Researcher: The target is a Mov34/MPN/PAD-1 family protein from Nitrosocosmicus, possibly just one domain of it.

Target sequence: MGNGISILVSRGQISILDEFVRDNQPLEACAILLGKRESNAFVIKEIVPAQNRDSSIVRFTIDDDMLFEIYKLADKKNLSVVGIFHSHPSEPYPSSTDKSYMKVNPVPWIIKSTTTDEMRCFISSDQVNDNESQIEEIEIKIRD

Starting binder, an 80-residue helical miniprotein: NERELTEDDIRARGFLRIAQYLLERKKERYRDGGEEVDEWEVRQFLIMLEEYSKRLKNPSEEVLRALRAFREFLEEIERQ

The predicted pose of the binder on its target:
């Protein structure tokens, strides 16, 4: 089921994310990605910044009221939450904390390393055995 | 004293509010508006709610009702 699925971003969207990361340093950036699920891809339509500018949290500090407003915005635009964007200084790979949140947020996660400048995408796959969720990398495809 | 909540309790309460709102919006669009509803999205909310309820040792009756409601709605739209 996860084989072949990708996440589609435009160069403009990548530029927005890069600027967002720069503007938030030294804080880690977080954004909610709104869009649509297509047959073999998640298509990003909108990037919604999701953290207080003064936050210094390495984890998601998305306040419940802010998250609620983001879901209401998505519904109003007839979009879904199709991904989460997160930056951190380590390798562009989910931390232990990220993996825990990925289990409860099984949408694509785009992770950008501020050290290597790489951007990679991961999704938690369903497993019968709840002791270990499987994290799979999926392709980020540029669509202009 | 009533405000000594774990991070998981806070997250679960916040998510439950979101899930209930969106379920009602999806029902309205589907039942009243005749719109198709994305099965993937409804399933994602069910998965999220199930995972948060596992993190609560004793999920409330409200959480359990929400789980049933999502399962029932998912079954309903699978027939569209």
């Amino acid at each position: 089921m996860g084989n072949g699925i990708s996440i589609l971003v435009s160069r403009g969207q990548i530029s927005i994310l890069d600027e967002f990361v720069r503007d938030n340093q030294p804080l880690e950036a977080c954004a909610i990605l709104l869009g649509k699920r297509e047959s073999n891809a998640f298509v990003i339509k909108e990037i919604v910044p999701a953290q207080n500018r003064d936050s210094s949290i390495v984890r998601f500090t998305i306040d419940d009221d802010m998250l609620f407003e983001i879901y209401k915005l998505a519904d109003k635009k007839n979009l879904s939450v199709v991904g989460i964007f997160h930056s951190h200084p380590s390798e562009p790979y989910p931390s232990s904390t990220d993996k825990s949140y990925m289990k409860v947020n099984p949408v694509p996660w785009i992770i950008k390393s501020t050290t290597t400048d790489e951007m990679r995408c991961f999704i938690s796959s369903d497993q019968v055995n709840d002791n270990e969720s499987q994290i799979e990398e999926i392709e980020i495809k540029i669509r202009d | 004293n009533e405000r000594e909540l774990t991070e998981d309790d806070i997250r679960a309460r916040g998510f439950l509010r979101i899930a209930q709102y969106l379920l009602e919006r999806k029902k309205e669009r589907y039942r009243d508006g005749g719109e198709e509803v994305d099965e993937w999205e409804v399933r994602q909310f069910l998965i999220m709610l199930e995972e948060y309820s596992k993190r609560l040792k004793n999920p409330s009756e409200e959480v359990l009702r929400a789980l049933r409601a999502f399962r029932e709605f998912l079954e309903e739209i699978e027939r569209q």

What is the site like?

Modeller: Binder helix 1 lies along a target helix bearing Leu67, Phe68 and Tyr71, flanked by acidic Asp64, Asp65 and Asp75. Binder helix 2 covers the target's strand residues Phe42, Ser80 and Val82, and its stretch from Ser100 to Val107. Every structure and binding effect here is inferred by computation, not observed.

Researcher: Each round mutates the parent, the best binder so far. What does I18A/E41Q/F45Y do?

Modeller: It brings a large predicted loss. Ile18, in helix 1, spans target Leu67, Phe68 and Tyr71, whereas alanine reaches only Phe68. On helix 2, Gln41 still hydrogen-bonds to target Ser80 and Tyr45 still meets Tyr71. Lost hydrophobic burial is the likely cost, though simultaneous mutations can't be separated.

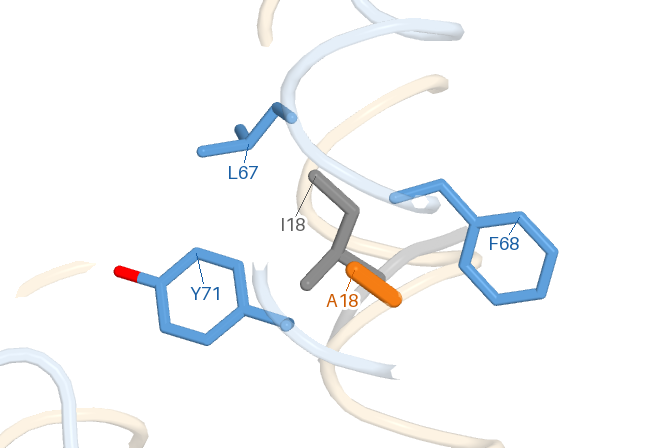
I18A beside target Leu67, Phe68 and Tyr71, with the old side chain gray, the new one orange and target residues blue. These views use one predicted model apiece and draw its polar contacts as dashes; the text goes by what most predictions agree on, which may be fewer bonds.

Researcher: And R11I/R17M/Q44W?

Modeller: That is expected to hurt. In helix 1, Ile11 gives up arginine's hydrogen bond to the target's Ile62 backbone, and Met17 cannot salt-bridge to Asp65. Trp44, in helix 2, adds contact with target Phe42 and Pro106 through Pro108, but binder Trp40 loses Val82 and Val107, perhaps through crowding.

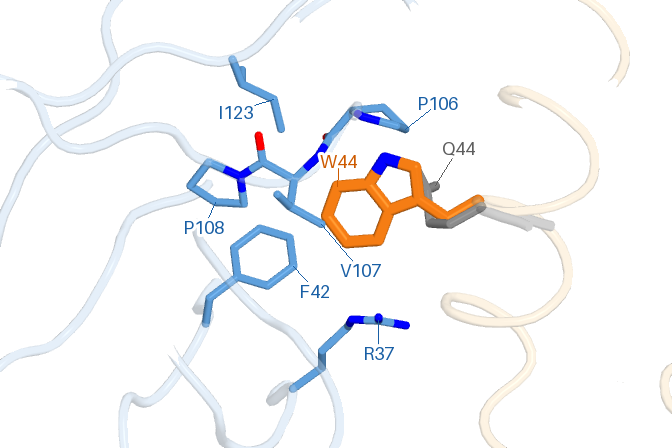
Q44W near target Phe42, Pro106, Val107 and Pro108.

Researcher: What about Y21D/R29Y/W40Y?

Modeller: The predicted loss is large, with no reliable placement of the binder. In the parent, Tyr21 rests against target Phe68 and Lys72, Arg29 pairs with Asp75, and Trp40 covers Arg37, Phe42, Val82 and Val107. Removing that charge pair while shrinking the aromatics may strip too much from both helices.

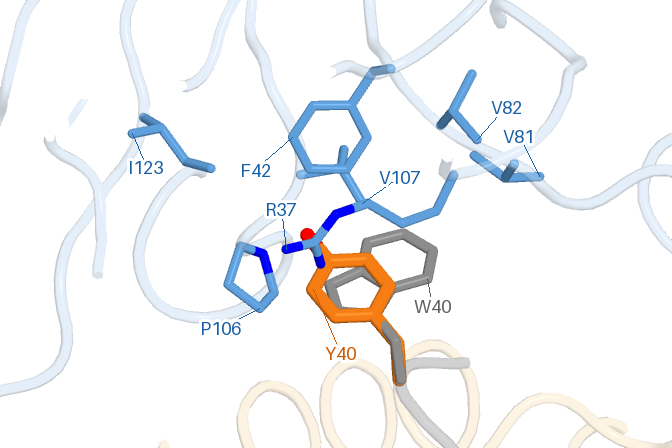
W40Y laid onto the earlier design's pose, near target Arg37, Phe42, Val82 and Val107.

Researcher: E41Q/Q44T/F45L, all in helix 2?

Modeller: A predicted gain, so this becomes the parent. Gln41 keeps the hydrogen bond to target Ser80 without a charge. Thr44 sits lightly by target Pro106 and Val107, Leu45 only grazes Tyr71, and binder Leu22 now reaches Asp75. Smaller side chains may seat the helices better, but the contacts don't clearly explain it.

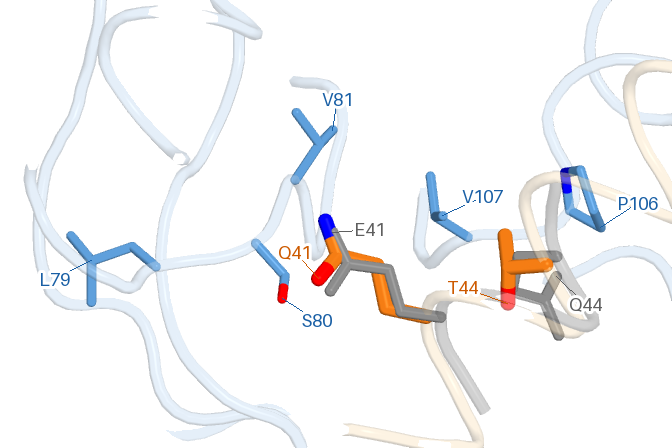
E41Q and Q44T near target Ser80, Pro106 and Val107.

Researcher: How does R25N/I47L/R55K fare?

Modeller: It is expected to hurt. Asn25, in helix 1, drops the salt bridge to target Asp75. In helix 2, Leu47 retains target Pro106, but Lys55 loses arginine's hydrogen bond to the Ser100 backbone and most of its contact with Val104. Charge alone may not replace arginine's reach.

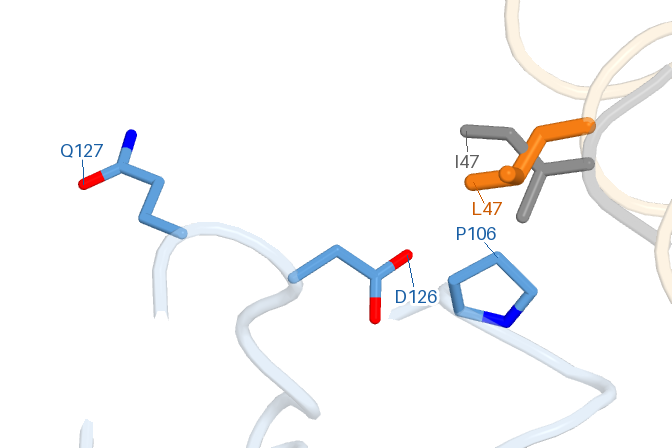
I47L near target Pro106, Asp126 and Gln127.

Researcher: I10H/W40I/M48W?

Modeller: Expect it to hurt badly; the complex no longer models convincingly. Ile10, in helix 1, only skims target Asp64, so I suspect helix 2. Isoleucine lacks Trp40's broad face, and tryptophan may not fit where flexible Met48 lies against target Asn105 and Pro106.

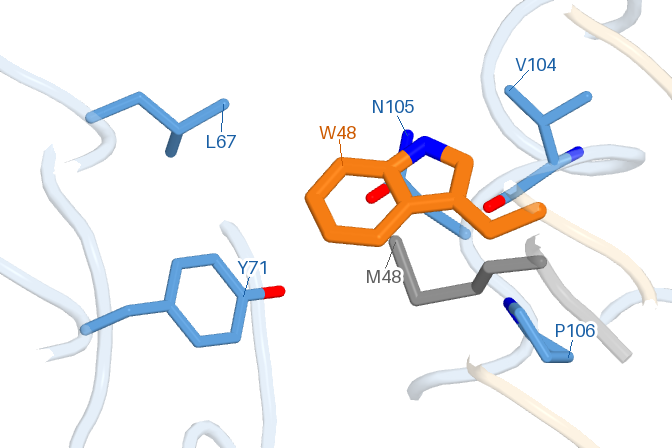
M48W near target Val104, Asn105 and Pro106.

Researcher: What comes of Q41L/E51R/R55S in helix 2?

Modeller: A large predicted loss, with the binder's position uncertain. Leucine cannot hydrogen-bond to target Ser80, and serine is probably too short to reach Ser100 and Val104. Arg51 also reverses a charge near target Lys103, which could repel it.

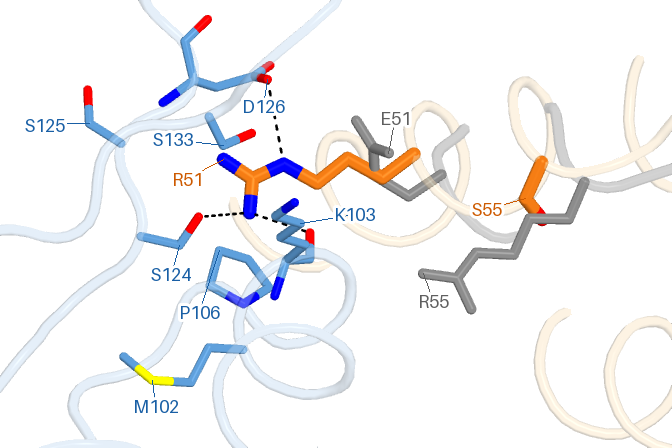
E51R and R55S near target Lys103, Pro106 and Asp126.

Researcher: And G14Y/R17W/L22I in helix 1?

Modeller: This is expected to hurt greatly, and no dependable arrangement emerges. Gly14 lies close to target Asp64, perhaps too close for a ring. Tryptophan forfeits Arg17's pairing with target Asp65, and isoleucine reshapes the side chain facing Tyr71 and Asp75.

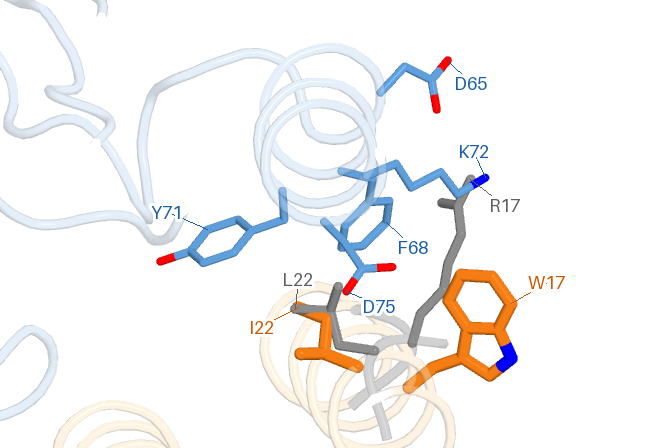
L22I and R17W along target Asp65, Phe68, Tyr71 and Asp75.

Researcher: What about F15Y/Q41N/L45K?

Modeller: A large predicted loss, despite new contacts. Tyr15, in helix 1, reaches target Leu67 and hydrogen-bonds to Asn105. Asn41 keeps its bond to Ser80 but fits less snugly, and Lys45 meets Tyr71. Burying polar groups on this greasy patch may cost more than it returns.

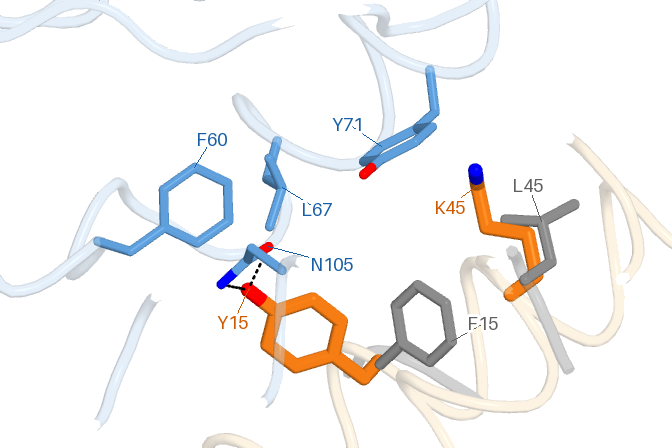
F15Y and L45K near target Leu67, Tyr71 and Asn105.

Researcher: R17F/L45Y/Y52N?

Modeller: It is expected to hurt considerably. Phe17 keeps target Phe68 but loses the Asp65 salt bridge, while Asn52, in helix 2, retains little of tyrosine's contact with Val104. Tyr45 leans on target Tyr71, apparently without making up for either.

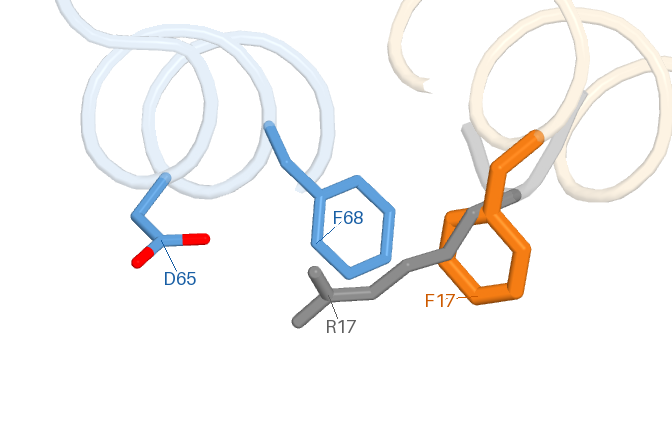
R17F beside target Asp65 and Phe68.

Researcher: How about G14A/I47V/E51F?

Modeller: The predicted loss is large. Ala14 presses against target Asp64, Val47 shifts from Pro106 to Val104, and Phe51 keeps Val104. Binder Arg55 loses its bond to the Ser100 backbone. A slightly displaced helix 2 could be responsible, but the contacts leave the size of the loss unexplained.

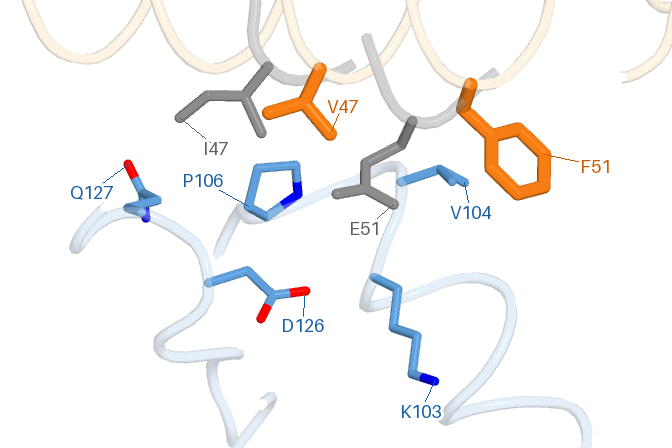
E51F and I47V near target Lys103, Val104 and Pro106.

Researcher: I10R/I18S/L22E in helix 1?

Modeller: A large predicted loss, leaving no trustworthy model of the complex. Arg10 replaces a marginal contact, but Ser18 and Glu22 put polar groups where hydrocarbon covers target Leu67, Phe68 and Tyr71. Glu22 may also repel target Asp75.

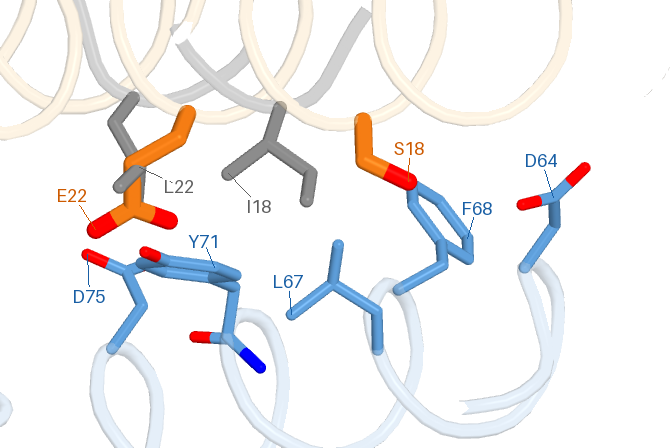
L22E and I18S near target Leu67, Phe68, Tyr71 and Asp75.

Researcher: What does R11Y/Y21Q/W40Y do?

Modeller: It is expected to hurt substantially. Tyr11 touches target Asp64, but Gln21 lets go of Phe68 and Lys72. Tyr40 keeps target Arg37 and Phe42 while missing Val82 and Val107, suggesting one ring is too small. Binder Arg17 also loses its partners, so helix 1 seems to slip.

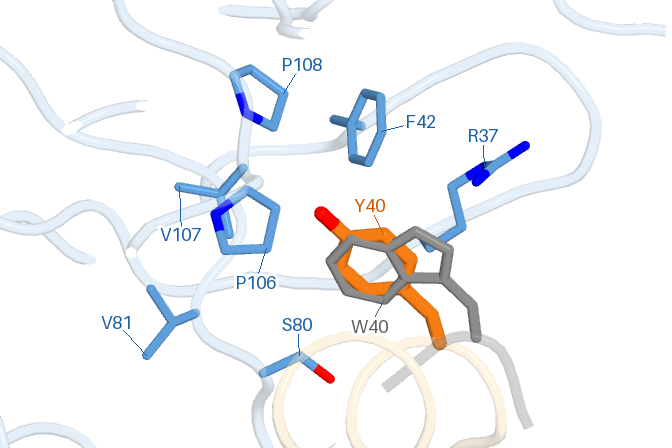
W40Y near target Arg37, Phe42 and Val107.

Researcher: And I18Y/L45M/R55K?

Modeller: A large predicted loss, and the binder's placement becomes doubtful. Tyrosine may overfill Ile18's space among target Leu67, Phe68 and Tyr71. Met45 alters only a light contact, while Lys55 removes the arginine that bonds to target Ser100.

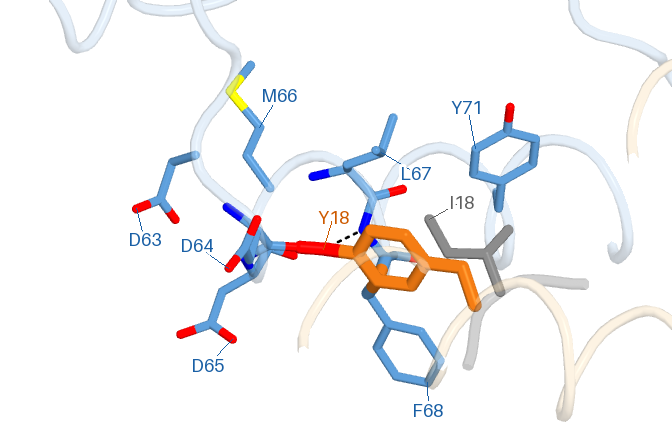
I18Y among target Leu67, Phe68 and Tyr71.

Researcher: R17K/R29M/Y52F?

Modeller: These are expected to hurt a great deal. Lys17 stays positive yet loses target Asp65 and only brushes Phe68. Met29 gives up the salt bridge to Asp75 and hydrogen bonds to its backbone and Asn78. Phe52 leaves target Val104. Similar side chains evidently need not reproduce a contact's geometry.

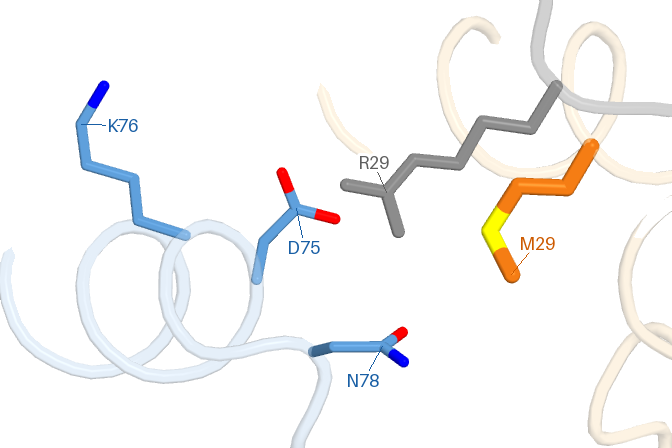
R29M near target Asp75, Lys76 and Asn78.

Researcher: What about R25Q/V63L/R65E?

Modeller: That is expected to help, and it becomes the parent. Gln25 surrenders its salt bridge to target Asp75, though binder Arg29 keeps its own, and Met48 gains target Val104. Binder Leu63 and Glu65, in helix 3, make no lasting target contact. They might stabilize the fold, but the interface doesn't account for the gain.

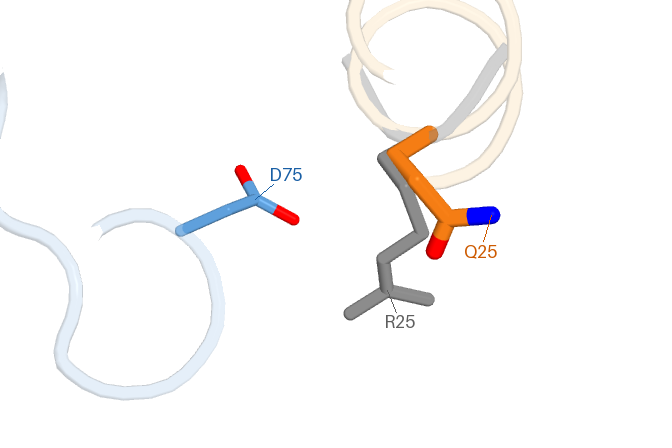
R25Q beside target Asp75.

Researcher: How does I18V/Q25A/E51T fare?

Modeller: It gives a large predicted loss. Val18 holds target Phe68 and Tyr71 but misses Leu67, Thr51 keeps Val104 but loses Lys103, and Ala25 stays marginal. Binder Arg11 also loses the salt bridge to target Asp64 that it makes in this parent. The shorter side chains probably leave gaps.

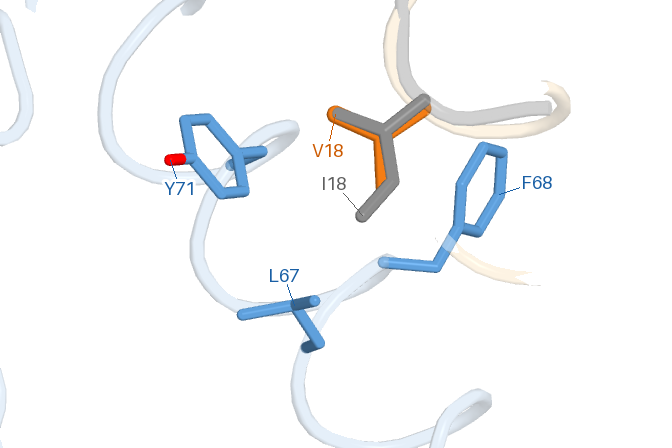
I18V beside target Leu67, Phe68 and Tyr71.

Researcher: E7P/R11A/T44R?

Modeller: This is expected to hurt. Pro7, in helix 1, drops a faint contact with target Arg59, and Ala11 abandons Thr61, the Ile62 backbone and Asp64. Arg44 hydrogen-bonds to target Asn105 and covers Pro106 and Val107, but seemingly displaces binder Ile47 and Met48 from Pro106.

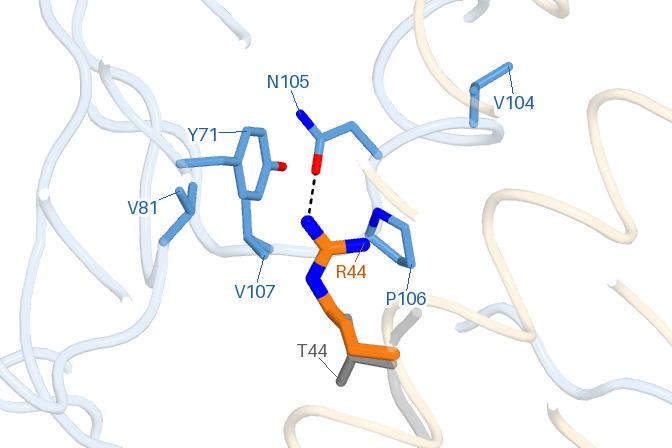
T44R near target Asn105, Pro106 and Val107.

Researcher: And L5P/Y30F/N58Y?

Modeller: No appreciable change is predicted, so the parent stays. Binder positions 5 and 58 lie in loops and 30 in helix 1. None engages the target before or after, which fits the neutral outcome.

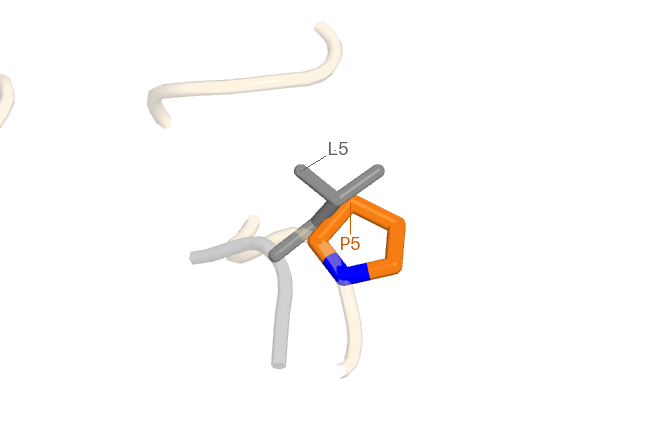
L5P, with no target residue close enough to be drawn.

Researcher: Which design comes out best overall?

Modeller: The one combining E41Q/Q44T/F45L with R25Q/V63L/R65E. It is a large predicted gain over the start, with a confidently modelled interface.

Final sequence: NERELTEDDIRARGFLRIAQYLLEQKKERYRDGGEEVDEWQVRTLLIMLEEYSKRLKNPSEELLEALRAFREFLEEIERQ

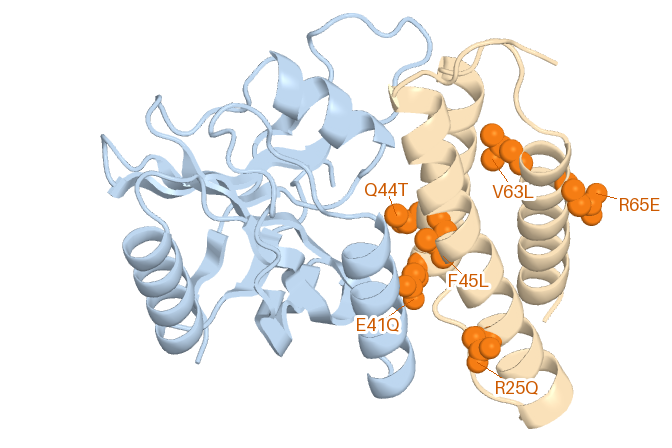
The final complex, with the target pale blue, the binder pale orange and side chains that differ from the start as orange spheres.

Researcher: So what does this target want from a binder?

Modeller: The predictions favor a closely fitted hydrophobic center with polar anchors around it, although no mutation is tested alone. On binder helix 1, Ile18, Tyr21 and Leu22 cover the target's Leu67, Phe68 and Tyr71 patch. Every replacement at 18, smaller or larger, accompanies a large predicted loss. Arginines at 11, 17 and 29 pair with target Asp64, Asp65 and Asp75, while position 25 can do without a charge.

On helix 2, the predictions favor broad Trp40 over target Phe42 and its neighboring valines, and Gln41 bonding to Ser80. Binder Ile47, Met48, Glu51 and Tyr52 cover target Lys103 through Pro106, and Arg55 reaches Ser100. Modest side chains, threonine and leucine, appear to suit 44 and 45.

Avoid polar groups in the hydrophobic center, lysine in place of the anchoring arginines, and extra bulk at 14, 44 or 48. A new contact seems worth little if it dislodges its neighbors.